Q: The target is the nickel uptake substrate-specific transmembrane region from Planctomycetota: MARAVCLFAVAGLLLSGCSDEAADMPELGYVQGVVTLDSQPLKGVTIYFKPEVGRPSLGKADESGHYKAMYRIDKEGVKVGPNRVHLEWGLDDSGPKIPAAFGAKSDLKLEVKPGKNEFNIDAVSTTAKK

The starting binder is an antibody Fv: VH: QVQLQESGPGLVKPSETLSLTCTVSGFDIWGYYWHWVRQAPGKGLEWLGVISPLDYVRYNTPFTSRLTISVDTSKNQFSLKLSSVTAADTAVYYCARGEGNYIAHWGQGTLVTVSS VL: EIVLTQSPDFQSVTPKEKVTITCRASQSIGSNLHWYQQKPDQSPKLLIKHASTLESGIPSRFSGSGSGTDFTLTINSLEAEDAATYYCQQHSKLPFTFGQGTKLEIK

Computed backbone of the complex, before any changes:
């Protein structure tokens, strides 16, 4: 655990914004990609990246199905190493049902590397395939 | 293990703002839904609102103009402010962690009495 | 908003008996219903999620069933510790709403 030291000496300005970002941050990789269901953008879905240890990172798909995974509300990134991945609708969802293999029973995994990672999720419903 | 603890004044005067904080222990607040629910003495449960992991809020309709829910990830806390309170706002207030659309973990609750 | 109506409001029950509590929704909510138990002076506790899925650590004498508008919580072979108030809660549509509660007392 490391702490930022807050200084009081700058033209009479008090700075009290102590950031723990650099001290407690794990190594992060940048993860983005596109999420579709049966080839249609899955707008508004939340993508969870869950490491073996530590907090998850989250992304939210835009109108084209594109997401960027966020480690915190204002910090892009996913903890480097193995992450389990699943899709979930938010509380007032109106989208199609997420197949269990991509949601509650997902076995999707991504080994996140330092730097840029592209990860697309091409979900297929069981109804769409015989 | 997850522990949730409500804190704040137990007595609030009418027309003032009720302010509560929920401190989360043993779990990172990021990535989950955080709810406030209240229960007037001898009455049922009333859902007040929720803040999402992506920082959007939803409030129960009667509270839209008076209720603010916020999160402070640096302190692992989330908060409730209810303005312009009356005796009708006397209740036990619970903070709770949602797992998607159901509420899995509840705080112990704190009684707030609105009285002169 | 979706109104949940529980029945009965109050019931005096005998240990070892089967108890059934119902919850009726004002419109179809699929299986988007949860059941909570609240003992006197305690916080609510999740019993059943998604109408029929038992929460980890909850005794198997509790079960839930139903879909659409009609839901049932069943307690098989009631125990004295089950004296509590039971609430259903819907999550199909915001705002989330609770039933008015069903209070069980031991005879």

A: All structures and binding effects discussed here are computed predictions, not experimental measurements.

Q: With each chain numbered sequentially, H: and L: marking heavy and light, and target residues unprefixed, is H:N101G tolerated without loss of affinity?

A: Yes, predicted affinity is about unchanged. In CDR-H3, the asparagine only grazes L91, as does glycine, so there seems little to lose. Elsewhere, L:L94 gains contact with L91 and H:D28 stops packing against R55. The starting design remains the current lead.

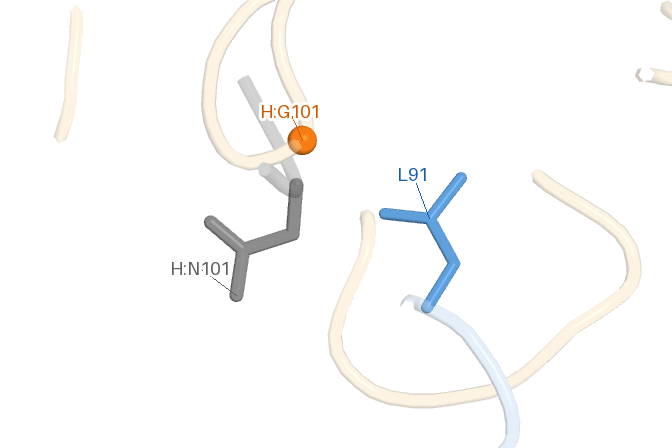
H:N101G beside L91, with the old side chain in gray, the new in orange and the target in blue. The close-ups each come from a single predicted structure, whose polar contacts are dashed; a bond that most other predictions lack is treated as absent in the text.

Q: Is H:G31M deleterious to binding?

A: No, it is predicted to be advantageous, and it joins the current lead. This CDR-H1 position trades a backbone hydrogen bond to Y48 for packing against K50 and P56. Flexible, nonpolar methionine plausibly suits the lysine's hydrocarbon stem and the proline ring. H:N101 and L:L94 also settle against L91, while H:W30 lets go of Y71 and H:D28 loses its packing with R55.

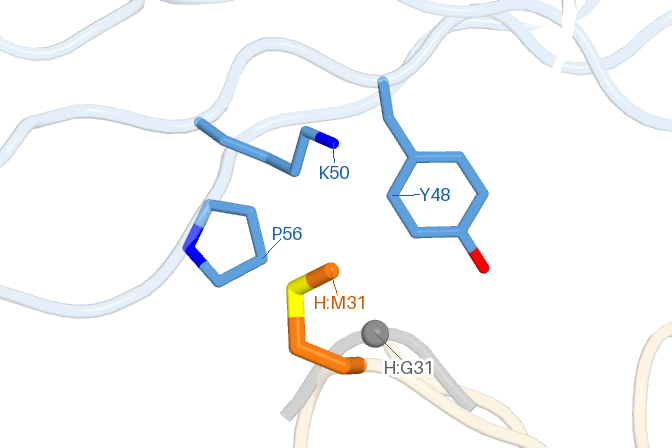
H:G31M with Y48, K50 and P56, the old binder overlaid on the new pose.

Q: Is H:G100R expected to increase affinity?

A: No, a decrease is expected. The CDR-H3 glycine lightly brushes E88, W89, G90 and L91, and with arginine the binder cannot be placed reliably. Pairing with E88 might look attractive, but there may be too little room for the side chain. Glycine stays.

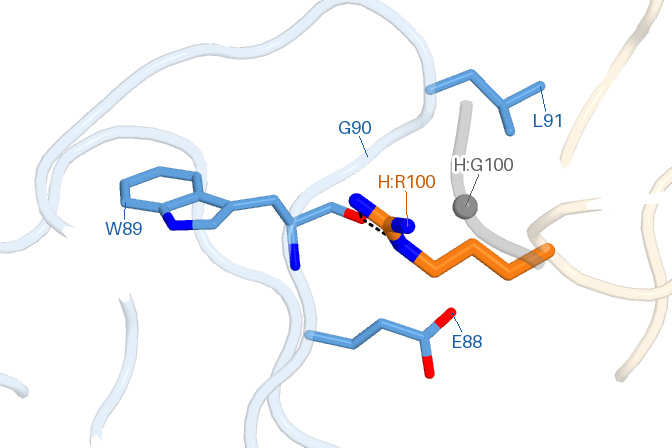
H:G100R with E88, W89, G90 and L91.

Q: Does H:W30P strengthen binding?

A: No, modelled binding gets weaker, so tryptophan is kept. It rests against G54 and R55, whereas the proline variant has no dependable pose. Losing a broad ring against the arginine could be responsible, as could proline's constraint on the CDR-H1 backbone.

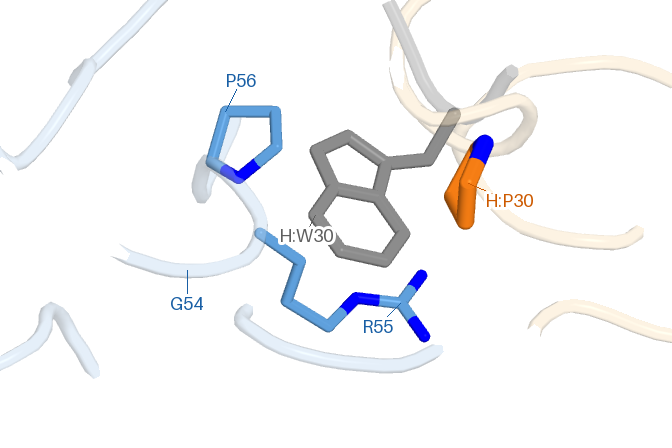
H:W30P with G54, R55 and P56, the variant overlaid on the earlier pose.

Q: Is H:N101G, now made alongside H:M31, likely to be harmful?

A: Yes, it is predicted to harm binding and is dropped. In the current lead, the asparagine lies against L91 and hydrogen-bonds to the D93 backbone, while glycine holds no lasting contact. L:L94 also loses L91, and although H:Y56 picks up L91 and a hydrogen bond to D92, that apparently does not compensate. A change that is neutral in the first step seems to become costly once the side chain is engaged.

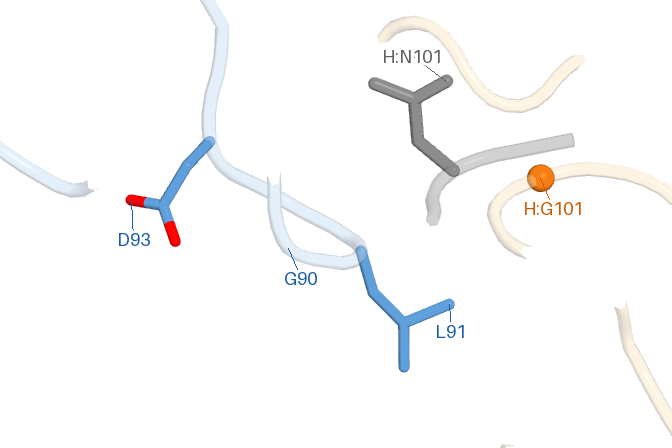
H:N101G with G90, L91 and D93.

Q: Is L:H91N tolerated without loss of affinity?

A: No, predicted affinity falls, and histidine stays. This CDR-L3 residue only skims D92, yet the asparagine variant's placement is uncertain. So faint a contact does not explain the loss, though the ring might support neighboring loops.

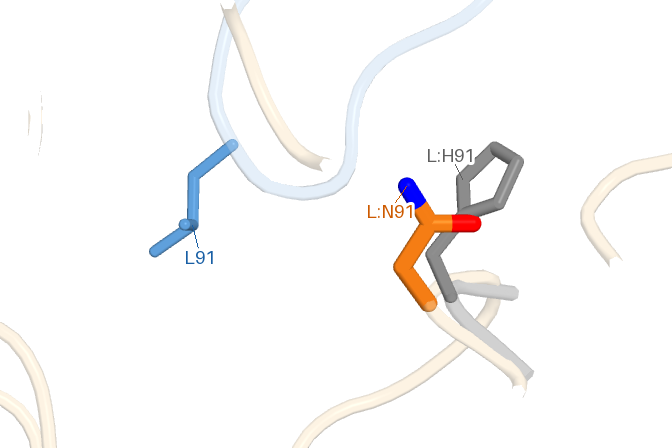
L:H91N with the target's L91, the variant overlaid on the earlier pose.

Q: Is H:G100L deleterious to binding?

A: Yes, the predicted loss is large, and the change is discarded. Where glycine sits lightly along E88 to L91, leucine yields no trustworthy pose. With both a charged and a nonpolar replacement faring badly, the likely problem is added bulk or lost backbone freedom.

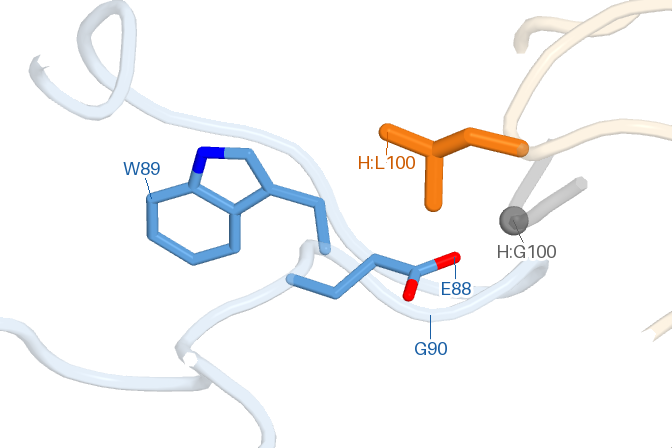
H:G100L with E88, W89 and G90.

Q: Is L:N32Q expected to increase affinity?

A: No, a decrease is expected, so asparagine remains. It just reaches S94 from CDR-L1, while glutamine makes no consistent contact. The extra methylene may misplace the amide, but the contacts offer thin evidence.

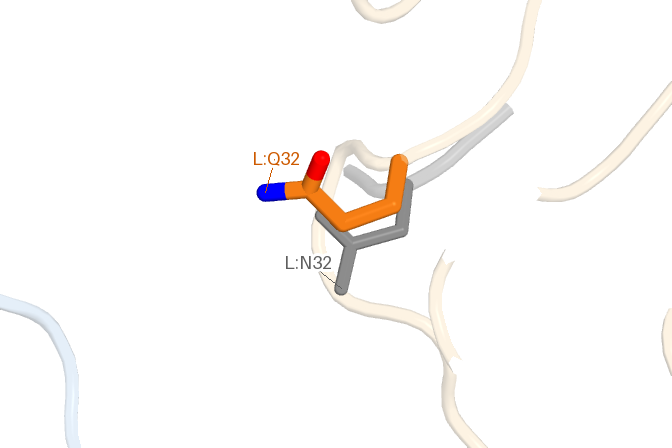
L:N32Q, the old binder overlaid on the new pose, with no target residue close enough to draw.

Q: Does H:Y56T strengthen binding?

A: No, computed binding stays about the same, and the current lead keeps tyrosine. Its ring in CDR-H2 leans on I73. Threonine gives up that contact, and L:L94 loses L91. This suggests the aromatic ring is dispensable.

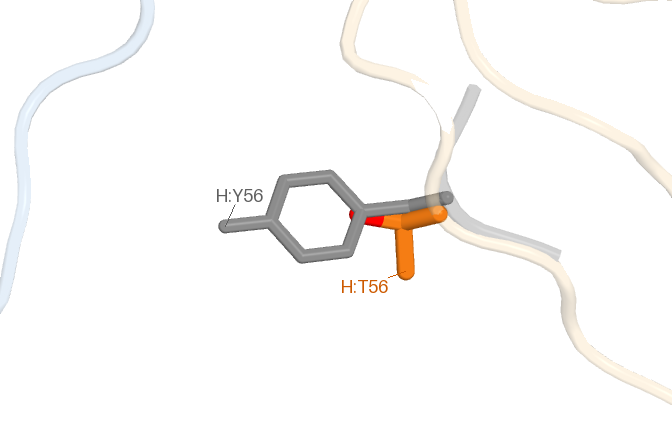
H:Y56T, the old binder overlaid on the new pose, with no target residue near enough to show.

Q: Is H:Y33W likely to be harmful?

A: No, it is predicted to benefit binding and is carried forward. Tryptophan preserves this CDR-H1 position's packing against L91 and adds a hydrogen bond to Y48. The indole probably helps by combining a wide nonpolar face for the leucine with an NH donor for the tyrosine.

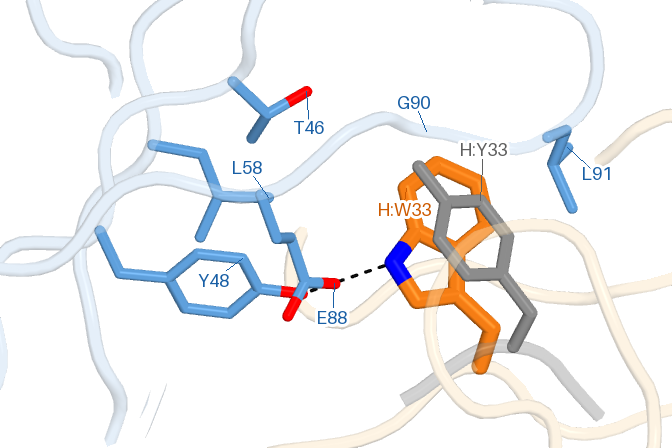
H:Y33W with T46, Y48, L58, E88, G90 and L91.

Q: Is H:Y102I tolerated without loss of affinity?

A: Yes, and predicted affinity even improves, so it enters the current lead. Neither residue at this CDR-H3 position touches the target consistently. However, neighboring H:N101 gains a hydrogen bond to the G90 backbone, suggesting an indirect benefit through the loop's shape.

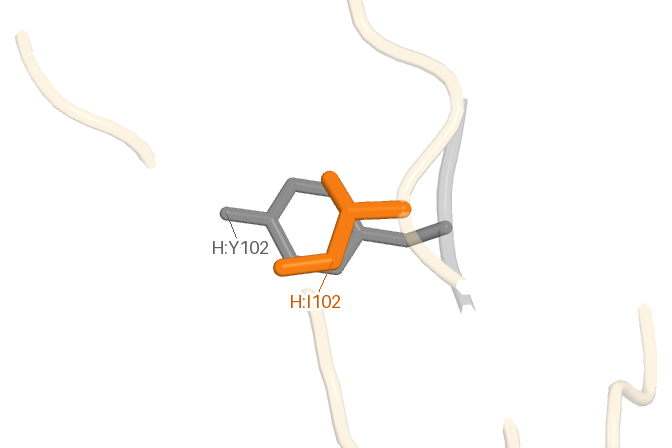
H:Y102I, with no target residue close enough to draw.

Q: Is H:L54W deleterious to binding?

A: Yes, it is modelled as deleterious, and leucine is retained. In CDR-H2, leucine nestles against L58, M70 and R72. Tryptophan keeps L58 and R72, leaves M70, reaches Y48 and P56, and hydrogen-bonds to the Y71 backbone. But H:W33 loses its bond to Y48, H:P53 comes off L58, and H:W30 comes off G54. The larger ring seems to gain contacts at its neighbors' expense.

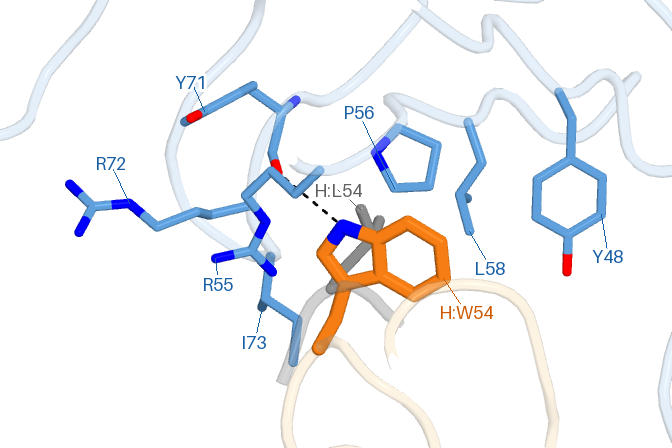
H:L54W with Y48, R55, P56, L58, Y71, R72 and I73.

Q: Is H:Y56D expected to increase affinity?

A: Yes, an increase is expected, and the current lead takes the change. Aspartate packs against I73 as tyrosine does, so the contacts alone do not explain the gain. Since threonine is neutral in the earlier step, smaller size is probably not enough. Negative charge may suit a surface carrying R72, although no salt bridge appears for this aspartate.

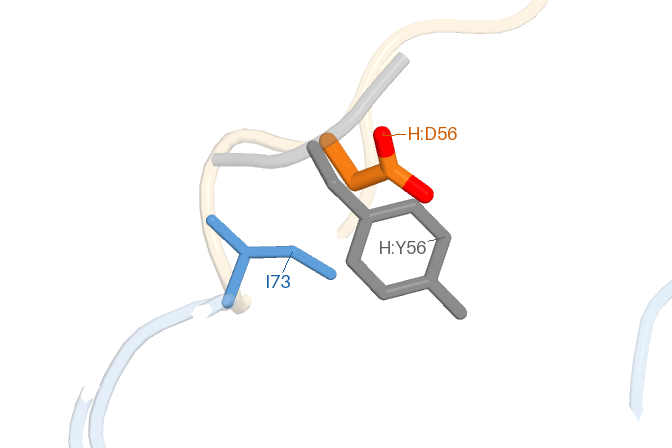
H:Y56D beside I73.

Q: Does H:L54F strengthen binding?

A: No, predicted binding gets much weaker, so leucine stays. The binder shifts, and where leucine meets L58, M70, Y71 and R72, phenylalanine meets T46, L58, G59 and K60. H:W30 gains R72, H:D55 gains I73, and H:D56 forms a salt bridge with K60. In exchange, H:M31 leaves K50, and the hydrogen bonds from H:W33 to Y48 and from the H:P53 backbone to R55 break. As with tryptophan, a rigid ring seems to unsettle the surrounding interface.

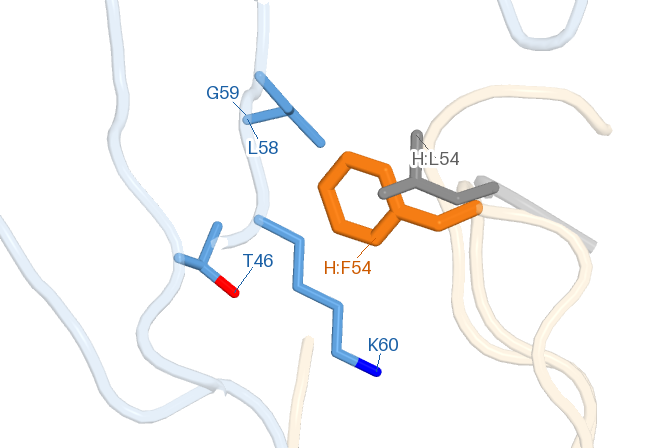
H:L54F with T46, L58, G59 and K60, the old binder overlaid on the new pose.

Q: Is H:G100V likely to be harmful?

A: Yes, weaker binding is predicted, and the change is not kept. In the current lead, glycine's backbone hydrogen-bonds to E88. Valine replaces that bond with packing against E88, G90 and L91, while H:N101 gains a hydrogen bond to the L91 backbone. A close backbone approach appears to be worth more here than added nonpolar surface, which also fits the arginine and leucine results.

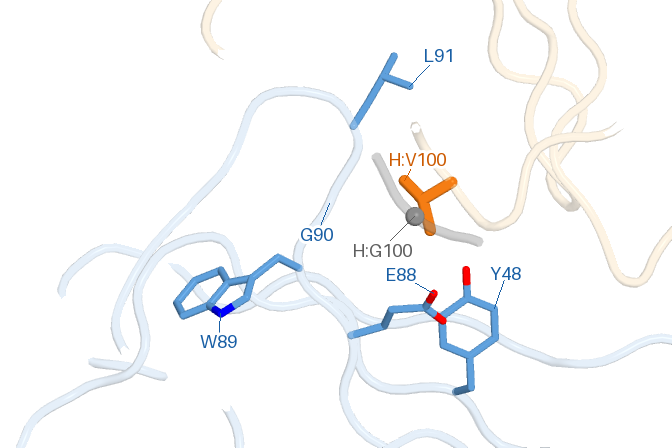
H:G100V with Y48, E88, W89, G90 and L91.

Q: Which design is best overall?

A: The one carrying H:G31M, H:Y33W, H:Y56D and H:Y102I. It is predicted to bind far better than the start, and its interface is modelled with confidence.

Its sequence is: VH: QVQLQESGPGLVKPSETLSLTCTVSGFDIWMYWWHWVRQAPGKGLEWLGVISPLDDVRYNTPFTSRLTISVDTSKNQFSLKLSSVTAADTAVYYCARGEGNIIAHWGQGTLVTVSS VL: EIVLTQSPDFQSVTPKEKVTITCRASQSIGSNLHWYQQKPDQSPKLLIKHASTLESGIPSRFSGSGSGTDFTLTINSLEAEDAATYYCQQHSKLPFTFGQGTKLEIK

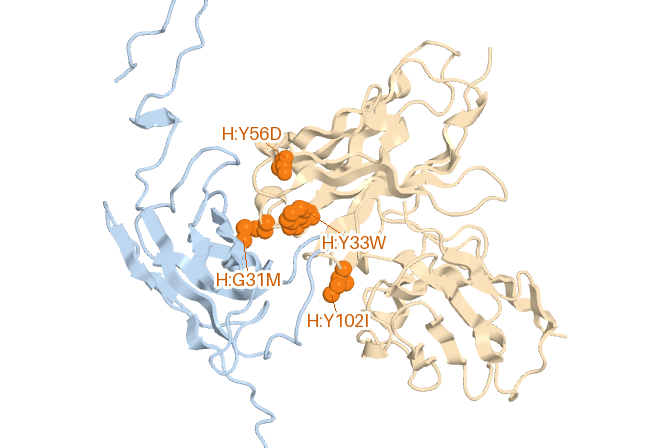
The whole final complex, with the target pale blue, the binder pale orange and side chains that differ from the start as orange spheres.

Q: What does this target want from a binder?

A: The predictions favor enclosing L91 with mostly nonpolar side chains: H:W33, which also hydrogen-bonds to Y48, along with H:V50 and L:F96, while L:L94 rests against neighboring D92. Along that same stretch they favor glycine at H:100, whose backbone bonds to E88, and short polar residues. H:N101 lies against L91 and bonds to the backbones of W89, G90 and D93, and L:N32 bonds to S94.

Around R55, they favor a broad ring at H:W30, with a backbone hydrogen bond from H:P53 and a salt bridge from H:D55. Aliphatic side chains suit the adjoining surfaces, with H:M31 on K50 and P56, and H:L54 between L58 and M70 to R72. Aspartate is preferred at H:56 and isoleucine at H:102, though the reasons are less certain.

They disfavor adding a side chain at H:100, aromatic rings at H:54, proline at H:30, stripping the engaged H:N101, lengthening L:N32 to glutamine and replacing L:H91 with asparagine. Above all, they disfavor extra packing that comes at the cost of the hydrogen bonds from H:W33 to Y48 and from H:G100 to E88.